# Minibinder design against a Gryllus longicercus accessory gland protein

The target was an accessory gland protein from Gryllus longicercus.

Target sequence: MKETKMRDERDFWKAEVSCKRSNNKYLREEFEIMRKRNKFLESCRTERERLQKEVRFLENMEIVQTGSLENVDEILKDYRVSTKANDLVSHTSFLKQEMLRSVAEKEGLINKLHEAESKVVSLTEQVRRLEEKLKTQNEENHNLRKEINHATEEQYSIKKKNNALQRALLLPTFE

Starting binder sequence: SPSRPLRMVLRFLRAMAGKIAAIVREIPIPELAEKLIGALGQQAENFAKIIEPEEREAVRREFERLAAELRS

Predicted structure:
């Protein structure tokens, strides 16, 4: 009976240590996954910020370019158009072509920005889930440490009792 | 080296100045020329407002250079 109880407690202690080692291994693996995803998320946020600045500049440039075309058209309105009216149209048409290049680039960058925004949303949720998982595993690890410490203290107490009993049983009564 | 925004702004101002030169050659009215140069100057100031502060003087210098060429 004493031998069986001591074996059962030793087996429990071995299982707790093995569980803790396994939890530590998975916790390290999960932390590394989270670290890599945070690094990637950070790079996606940086790229989003860069794209936002470029889109904003091109939006502002479009407004200024449109105003330039409107100003030239308004100024020319007050003068008679000669038989060379096609030449005047070609002058403003050329400026419009330059504006259209900027508009096309802006639309391409808006698409890239939408892709970066989607990545940030997705990675933010993934990181949140990993953080919750790590928090839960950290709490479980903490609880297991408490249980191991308690089991260690109980085993030490049992060992002290067994040593005292063995000394009492082995000491002869003299008298 | 100049930033991409500055290069784009300068390219457009130069294109606008070239077209103003062609218009002034075809319709040689001094009042029209000065109105178009004024429009170029206003657009240069508008562009200066949308680029980095340290690059704004480059835009204004380019306008002054272009205006001098248009008046010569």

All structures and binding effects described here were predicted by computation rather than measured in a laboratory.

## Trial 1: Positions 5, 32 and 46

The substitutions were P to A at position 5, L to I at position 32 and N to S at position 46. The original residues touched target F57, Y79 and V64, respectively. Carrying these changes, the binder was predicted to interact far more weakly than the starting design, which remained the current lead. The variant could not be placed reliably on the target, and no single substitution could be blamed.

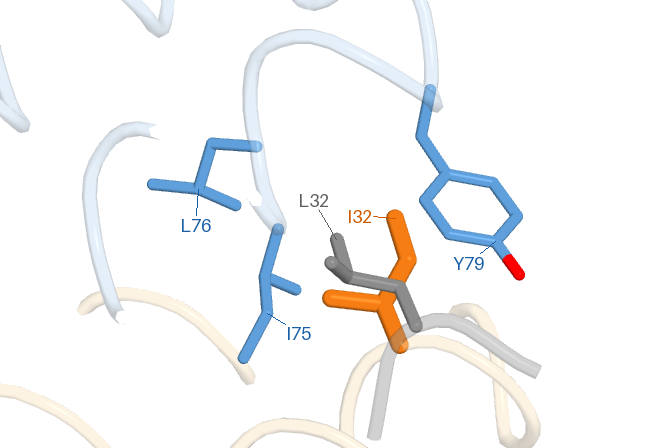
L to I at binder position 32, with the old side chain in gray, the new one in orange and target I75, L76 and Y79 in blue. In every panel, a dashed line is a polar contact in that particular model; only those that persist from model to model count as bonds in the text.

## Trial 2: Positions 29, 31 and 50

This trial combined I to M at position 29, E to N at position 31 and I to H at position 50. Binder I29 rested on target Y79, which binder E31 only grazed, while binder I50 lay against target F57, N60, M61 and V64. The predicted effect on binding was a large loss. No dependable complex emerged. Polar histidine may have suited the largely hydrophobic patch poorly, although it was not tested alone.

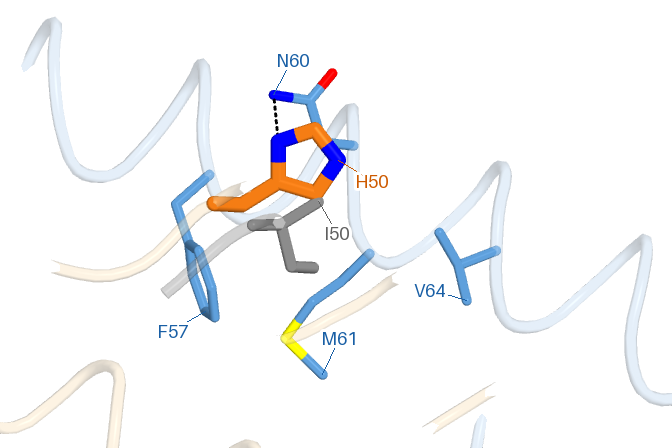
I to H at binder position 50, with target F57, N60, M61 and V64.

## Trial 3: Positions 4, 9 and 23

The changes were R to A at position 4, V to L at position 9 and I to L at position 23. Binder R4 formed a salt bridge with target E105, V9 touched target F57, and I23 met target L76 and L88. The combination greatly impaired predicted binding. Its placement was uncertain, so losing the salt bridge could not be separated from reshaping the hydrophobic side chains.

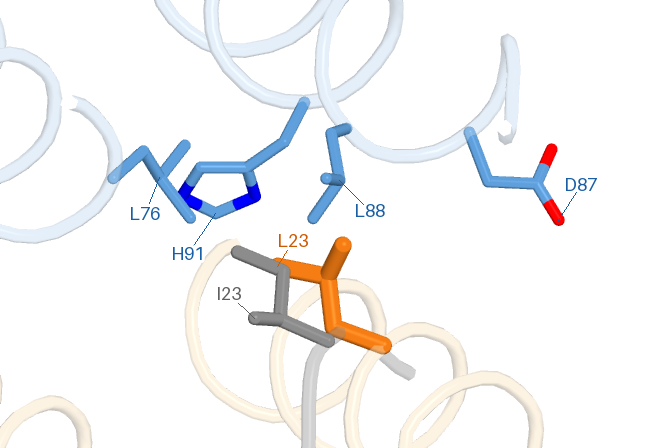
I to L at binder position 23, with target L76, D87, L88 and H91.

## Trial 4: Position 29

I to L at position 29 altered a binder loop residue that leaned on target Y79. Swapped into the current lead, it did not appreciably alter predicted binding and was not kept. Leucine still touched target Y79, suggesting that either hydrophobic shape could serve there.

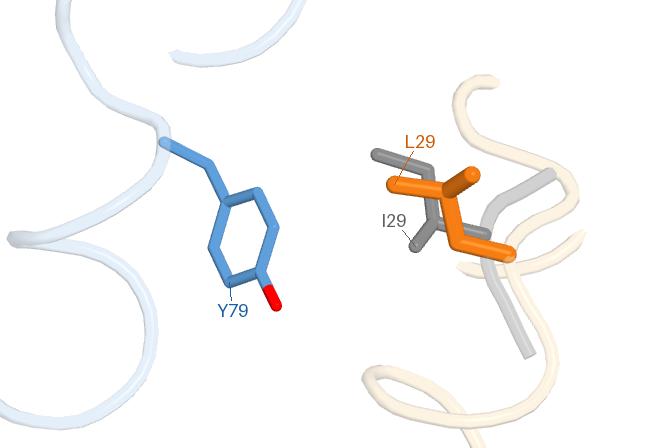
I to L at binder position 29, with target Y79.

## Trial 5: Position 5

P to L at position 5 replaced a proline in the binder's first helix that sat against target F57. In predicted binding, the variant was far inferior to the current lead. It had no well-defined bound arrangement. Alanine had also appeared here in a losing combination, so proline's compact ring or constrained backbone may have mattered.

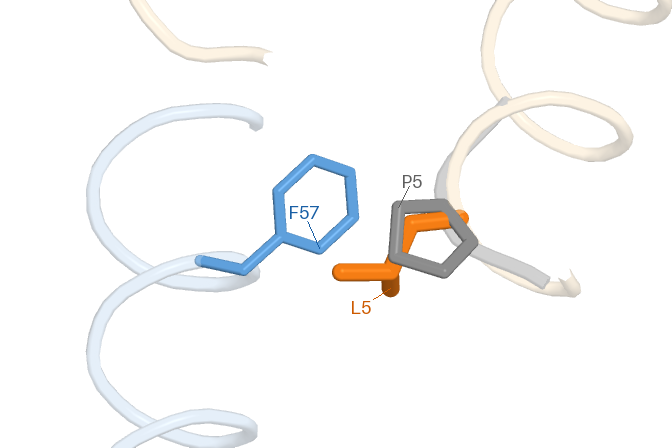
P to L at binder position 5, with target F57 and the variant overlaid on the earlier design's pose.

## Trial 6: Positions 5, 19 and 46

The substitutions were P to V at position 5, K to R at position 19 and N to R at position 46. Binder P5 contacted target F57, K19 lay along target H91 and F94, and N46 met target V64. Under these changes, computed affinity fell sharply. New contacts could not be assigned with confidence. Given trial 5, removing the proline was a plausible contributor.

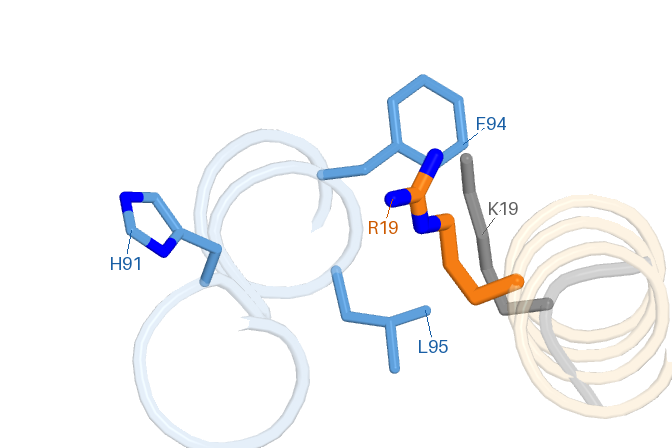
K to R at binder position 19, with target H91, F94 and L95.

## Trial 7: Positions 4, 12 and 23

This trial made R to Y at position 4, F to H at position 12 and I to S at position 23. Binder R4 paired with target E105, F12 touched target Q65, L95 and E98, and I23 touched target L76 and L88. The modelled interaction was far weaker than that of the current lead. No reliable binding geometry was found, perhaps because a charge pair and hydrophobic surface were removed together.

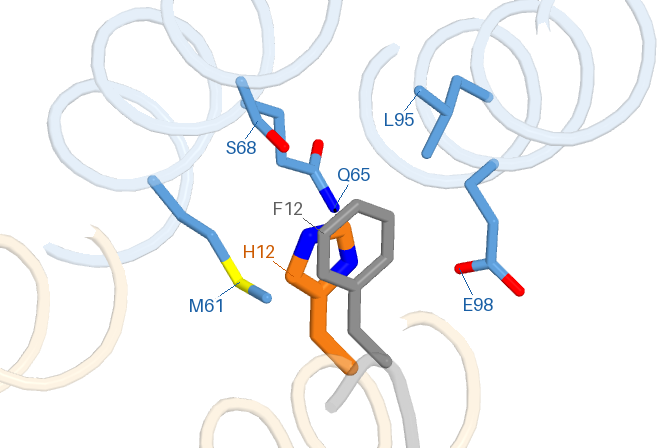
F to H at binder position 12, with target M61, Q65, S68, L95 and E98.

## Trial 8: Position 23

I to Y at position 23 changed the binder residue nestled against target L76 and L88. The predicted result was a loss of binding. Tyrosine kept target L76 but met D87 in place of L88, and binder M16 lost contact with target L95. The larger, more polar side chain probably fitted less well beside the target's leucines.

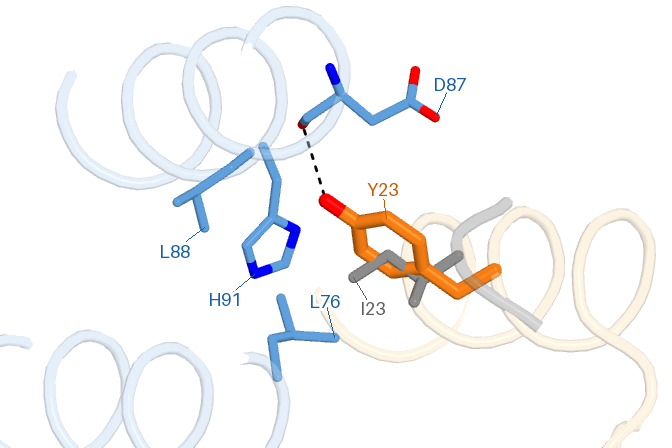
I to Y at binder position 23, with target L76, D87, L88 and H91.

## Trial 9: Positions 26, 32 and 46

The changes were E to K at position 26, L to A at position 32 and N to F at position 46. The old residues touched target K84, Y79 and V64, respectively. The set severely impaired predicted binding. No trustworthy complex was obtained. A positive charge near target K84 and reduced cover for target Y79 were possible causes, neither tested separately.

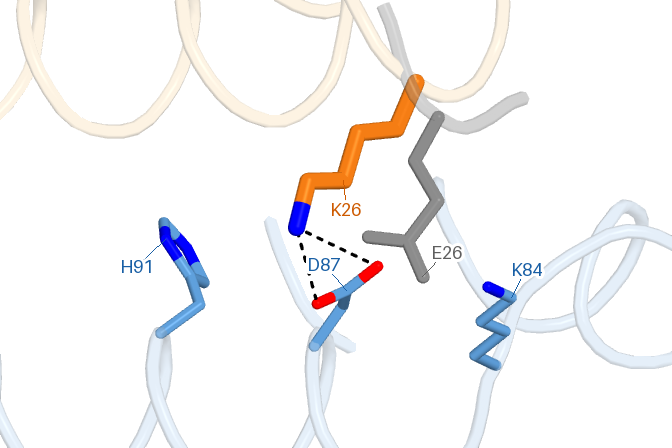
E to K at binder position 26, with target K84, D87 and H91.

## Trial 10: Positions 35, 36 and 46

The binder's second helix received K to R at position 35, L to V at position 36 and N to K at position 46. Binder K35 and L36 both touched target I75, and N46 touched target V64. Introduced into the current lead, the changes weakened predicted binding. Those contacts persisted, and binder R35 added a salt bridge to target D78, while binder K19 lost target H91. These mixed effects did not clearly explain the decline.

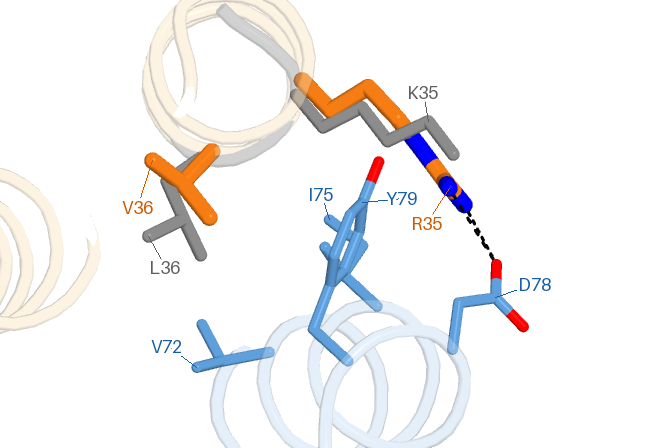
K to R at binder position 35 and L to V at position 36, with target V72, I75, D78 and Y79.

## Trial 11: Position 43

Q to L at position 43 replaced a second-helix glutamine that lay against target S68 and hydrogen-bonded to it. In predicted binding, the variant was superior, and it became the current lead. Leucine still touched target S68 without the hydrogen bond. Elsewhere, binder M16 reached target V72, and binder E31 gained a hydrogen bond to target Y79. A hydrophobic, helix-favoring residue may have seated the binder better, outweighing the lost polar contact.

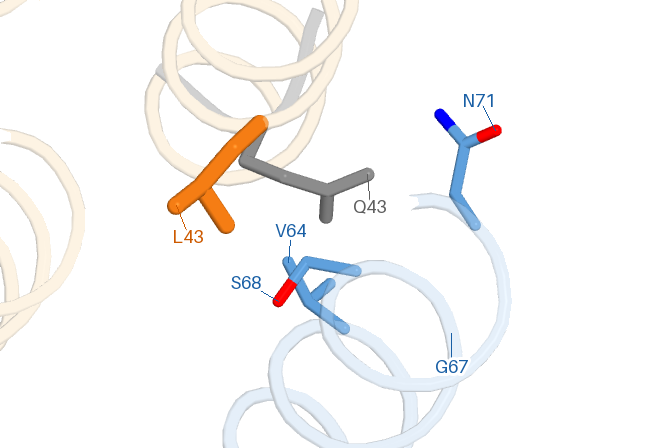
Q to L at binder position 43, with target V64, G67, S68 and N71.

## Trial 12: Positions 19, 36 and 46

This trial combined K to F at position 19, L to E at position 36 and N to D at position 46. In the current lead, K19 touched target H91 and L95, L36 touched target I75, and N46 touched target V64. Computed affinity went up, and this variant became the current lead, retaining L43.

Binder F19 contacted target V72, I75, L88, H91 and L95, while E36 and D46 kept their predecessors' partners. Binder R11, A15 and I23 gained packing against target E98, F94 and I75, respectively. Binder I23 lost target L76, and binder I29 and E31 lost their interactions with target Y79. The aromatic ring plausibly filled a hydrophobic space between target helices, but no substitution was isolated, so the gain belonged to the set.

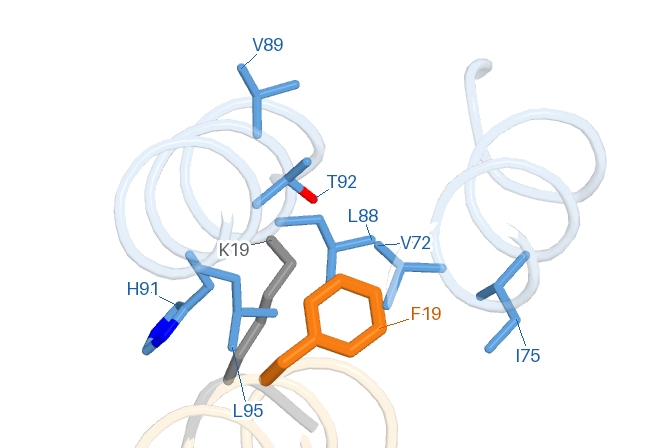
K to F at binder position 19, with target V72, I75, L88, V89, H91, T92 and L95.

## Trial 13: Position 47

F to P at position 47 replaced a binder ring resting on target M61 and V64. Carrying proline, the binder was expected to interact far more weakly than the current lead. Its position on the target was unresolved. Proline removed the aromatic surface and, lacking a backbone amide hydrogen, probably disturbed the second helix.

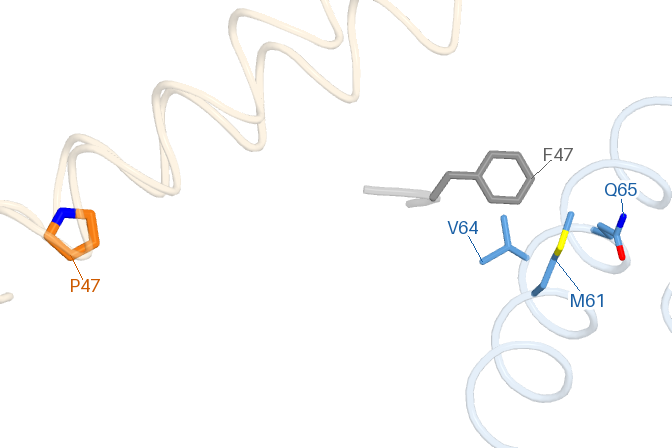
F to P at binder position 47, with target M61, V64 and Q65 and the variant overlaid on the earlier design's pose.

## Trial 14: Position 47

F to Y at position 47 added a hydroxyl to the same ring beside target M61 and V64. The prediction was a large loss of binding. The binder shifted, its Y47 held no consistent target contact, and binder M8 and F19 lost target L58 and I75, respectively. The hydroxyl may have been too bulky or too costly to bury in this hydrophobic patch.

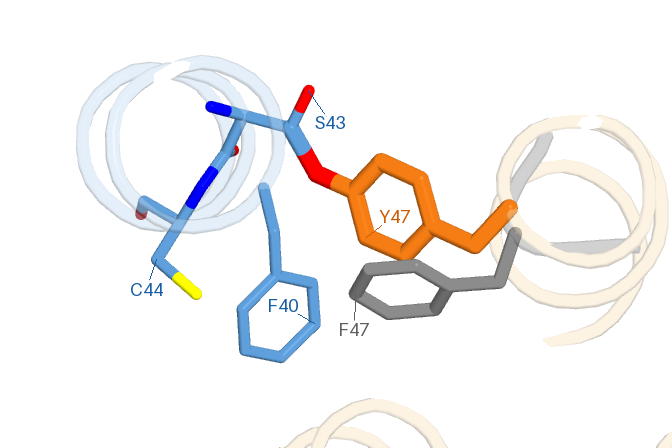
F to Y at binder position 47, with target F40, S43 and C44 and the old binder overlaid on the new pose.

## Trial 15: Positions 11, 12 and 27

The substitutions were R to M at position 11, F to L at position 12 and I to L at position 27. Binder R11 lay against target E98 in a salt bridge, near the like-charged target R101. Binder F12 touched target Q65, L95 and E98, and I27 touched target Y79. Together the changes greatly impaired predicted binding. No convincing arrangement remained. Losing the salt bridge and aromatic ring may have outweighed any relief from charge repulsion.

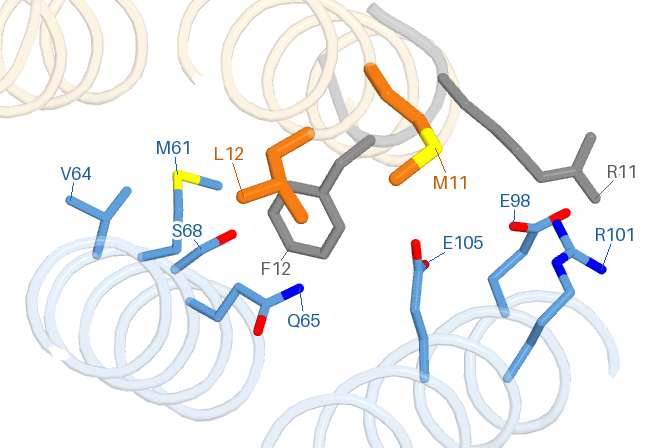
F to L at binder position 12 and R to M at position 11, with target M61, V64, Q65, S68, E98, R101 and E105.

## Trial 16: Position 23

I to W at position 23 changed a binder residue that by then touched target I75 and L88. Placed in the current lead, tryptophan sharply reduced predicted binding. The complex was too uncertain to show new contacts. As with tyrosine earlier, a large ring probably exceeded the available space.

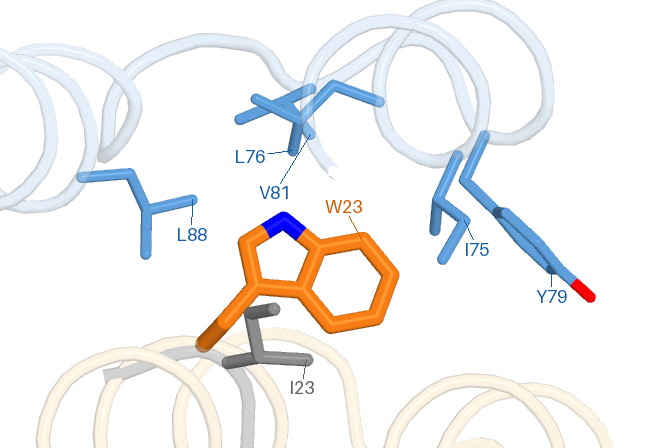
I to W at binder position 23, with target I75, L76, Y79, V81 and L88.

## Trial 17: Position 9

V to L at position 9 lengthened a binder side chain that sat against target F57. In predicted binding, the variant was far inferior to the current lead. Leucine only brushed target F57 and M61. Binder R4 gained a salt bridge to target E54 but approached the like-charged target R50. Binder F12 traded target L95 and E98 for M61, and binder M16 lost target V72. The longer side chain may have displaced the first helix, and may also have contributed to the loss in trial 3.

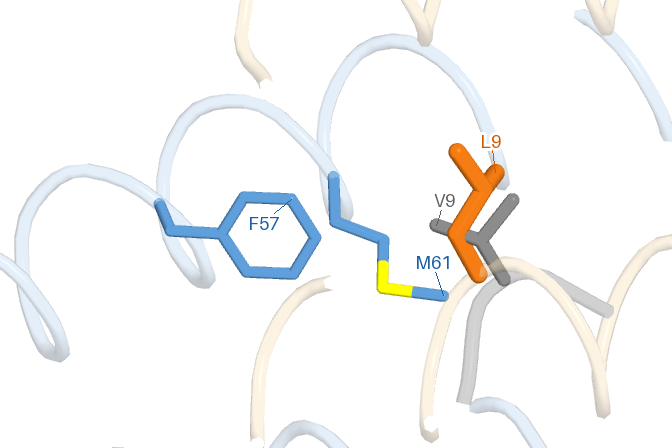
V to L at binder position 9, with target F57 and M61.

## Final design

The best design came from trial 12 and was predicted to bind far better than the start. It carried K to F at position 19, L to E at position 36, Q to L at position 43 and N to D at position 46.

Final binder sequence: SPSRPLRMVLRFLRAMAGFIAAIVREIPIPELAEKEIGALGQLAEDFAKIIEPEEREAVRREFERLAAELRS

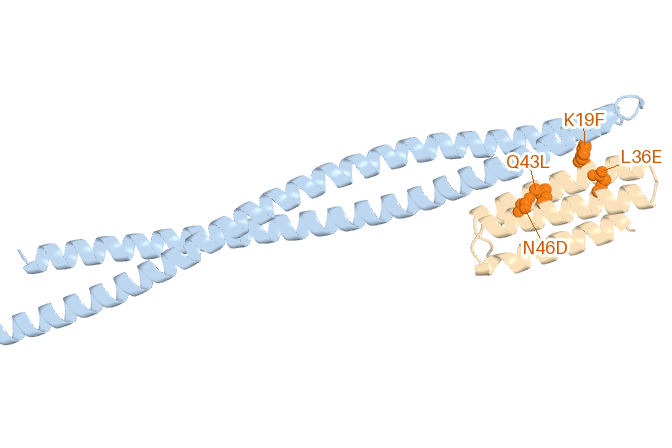
The whole final complex, with the target in pale blue, the binder in pale orange and side chains that differ from the start as orange spheres.

## What the predictions favored

The predictions favored a closely fitted hydrophobic face across both binder helices. At one end, compact P5 and V9 met target F57, F47 covered target M61 and V64, and I50 spanned target F57, N60 and M61. In the middle, binder F12 and M16 met target L95, and leucine was preferred to glutamine at position 43, beside target S68. Farther along, aromatic F19 and aliphatic I23 shared target I75 and L88, while binder I27 and L32 covered target Y79. Binder F19 was favored as part of a set with acidic E36 and D46. Basic R4 and R11 paired with target E105 and E98, although their individual value was untested.

The predictions argued against leucine at binder positions 5 and 9, large aromatic rings at position 23, and proline or tyrosine at position 47. Loop position 29 tolerated a conservative swap, but on the helical face even one added methylene or hydroxyl could sharply lower predicted binding.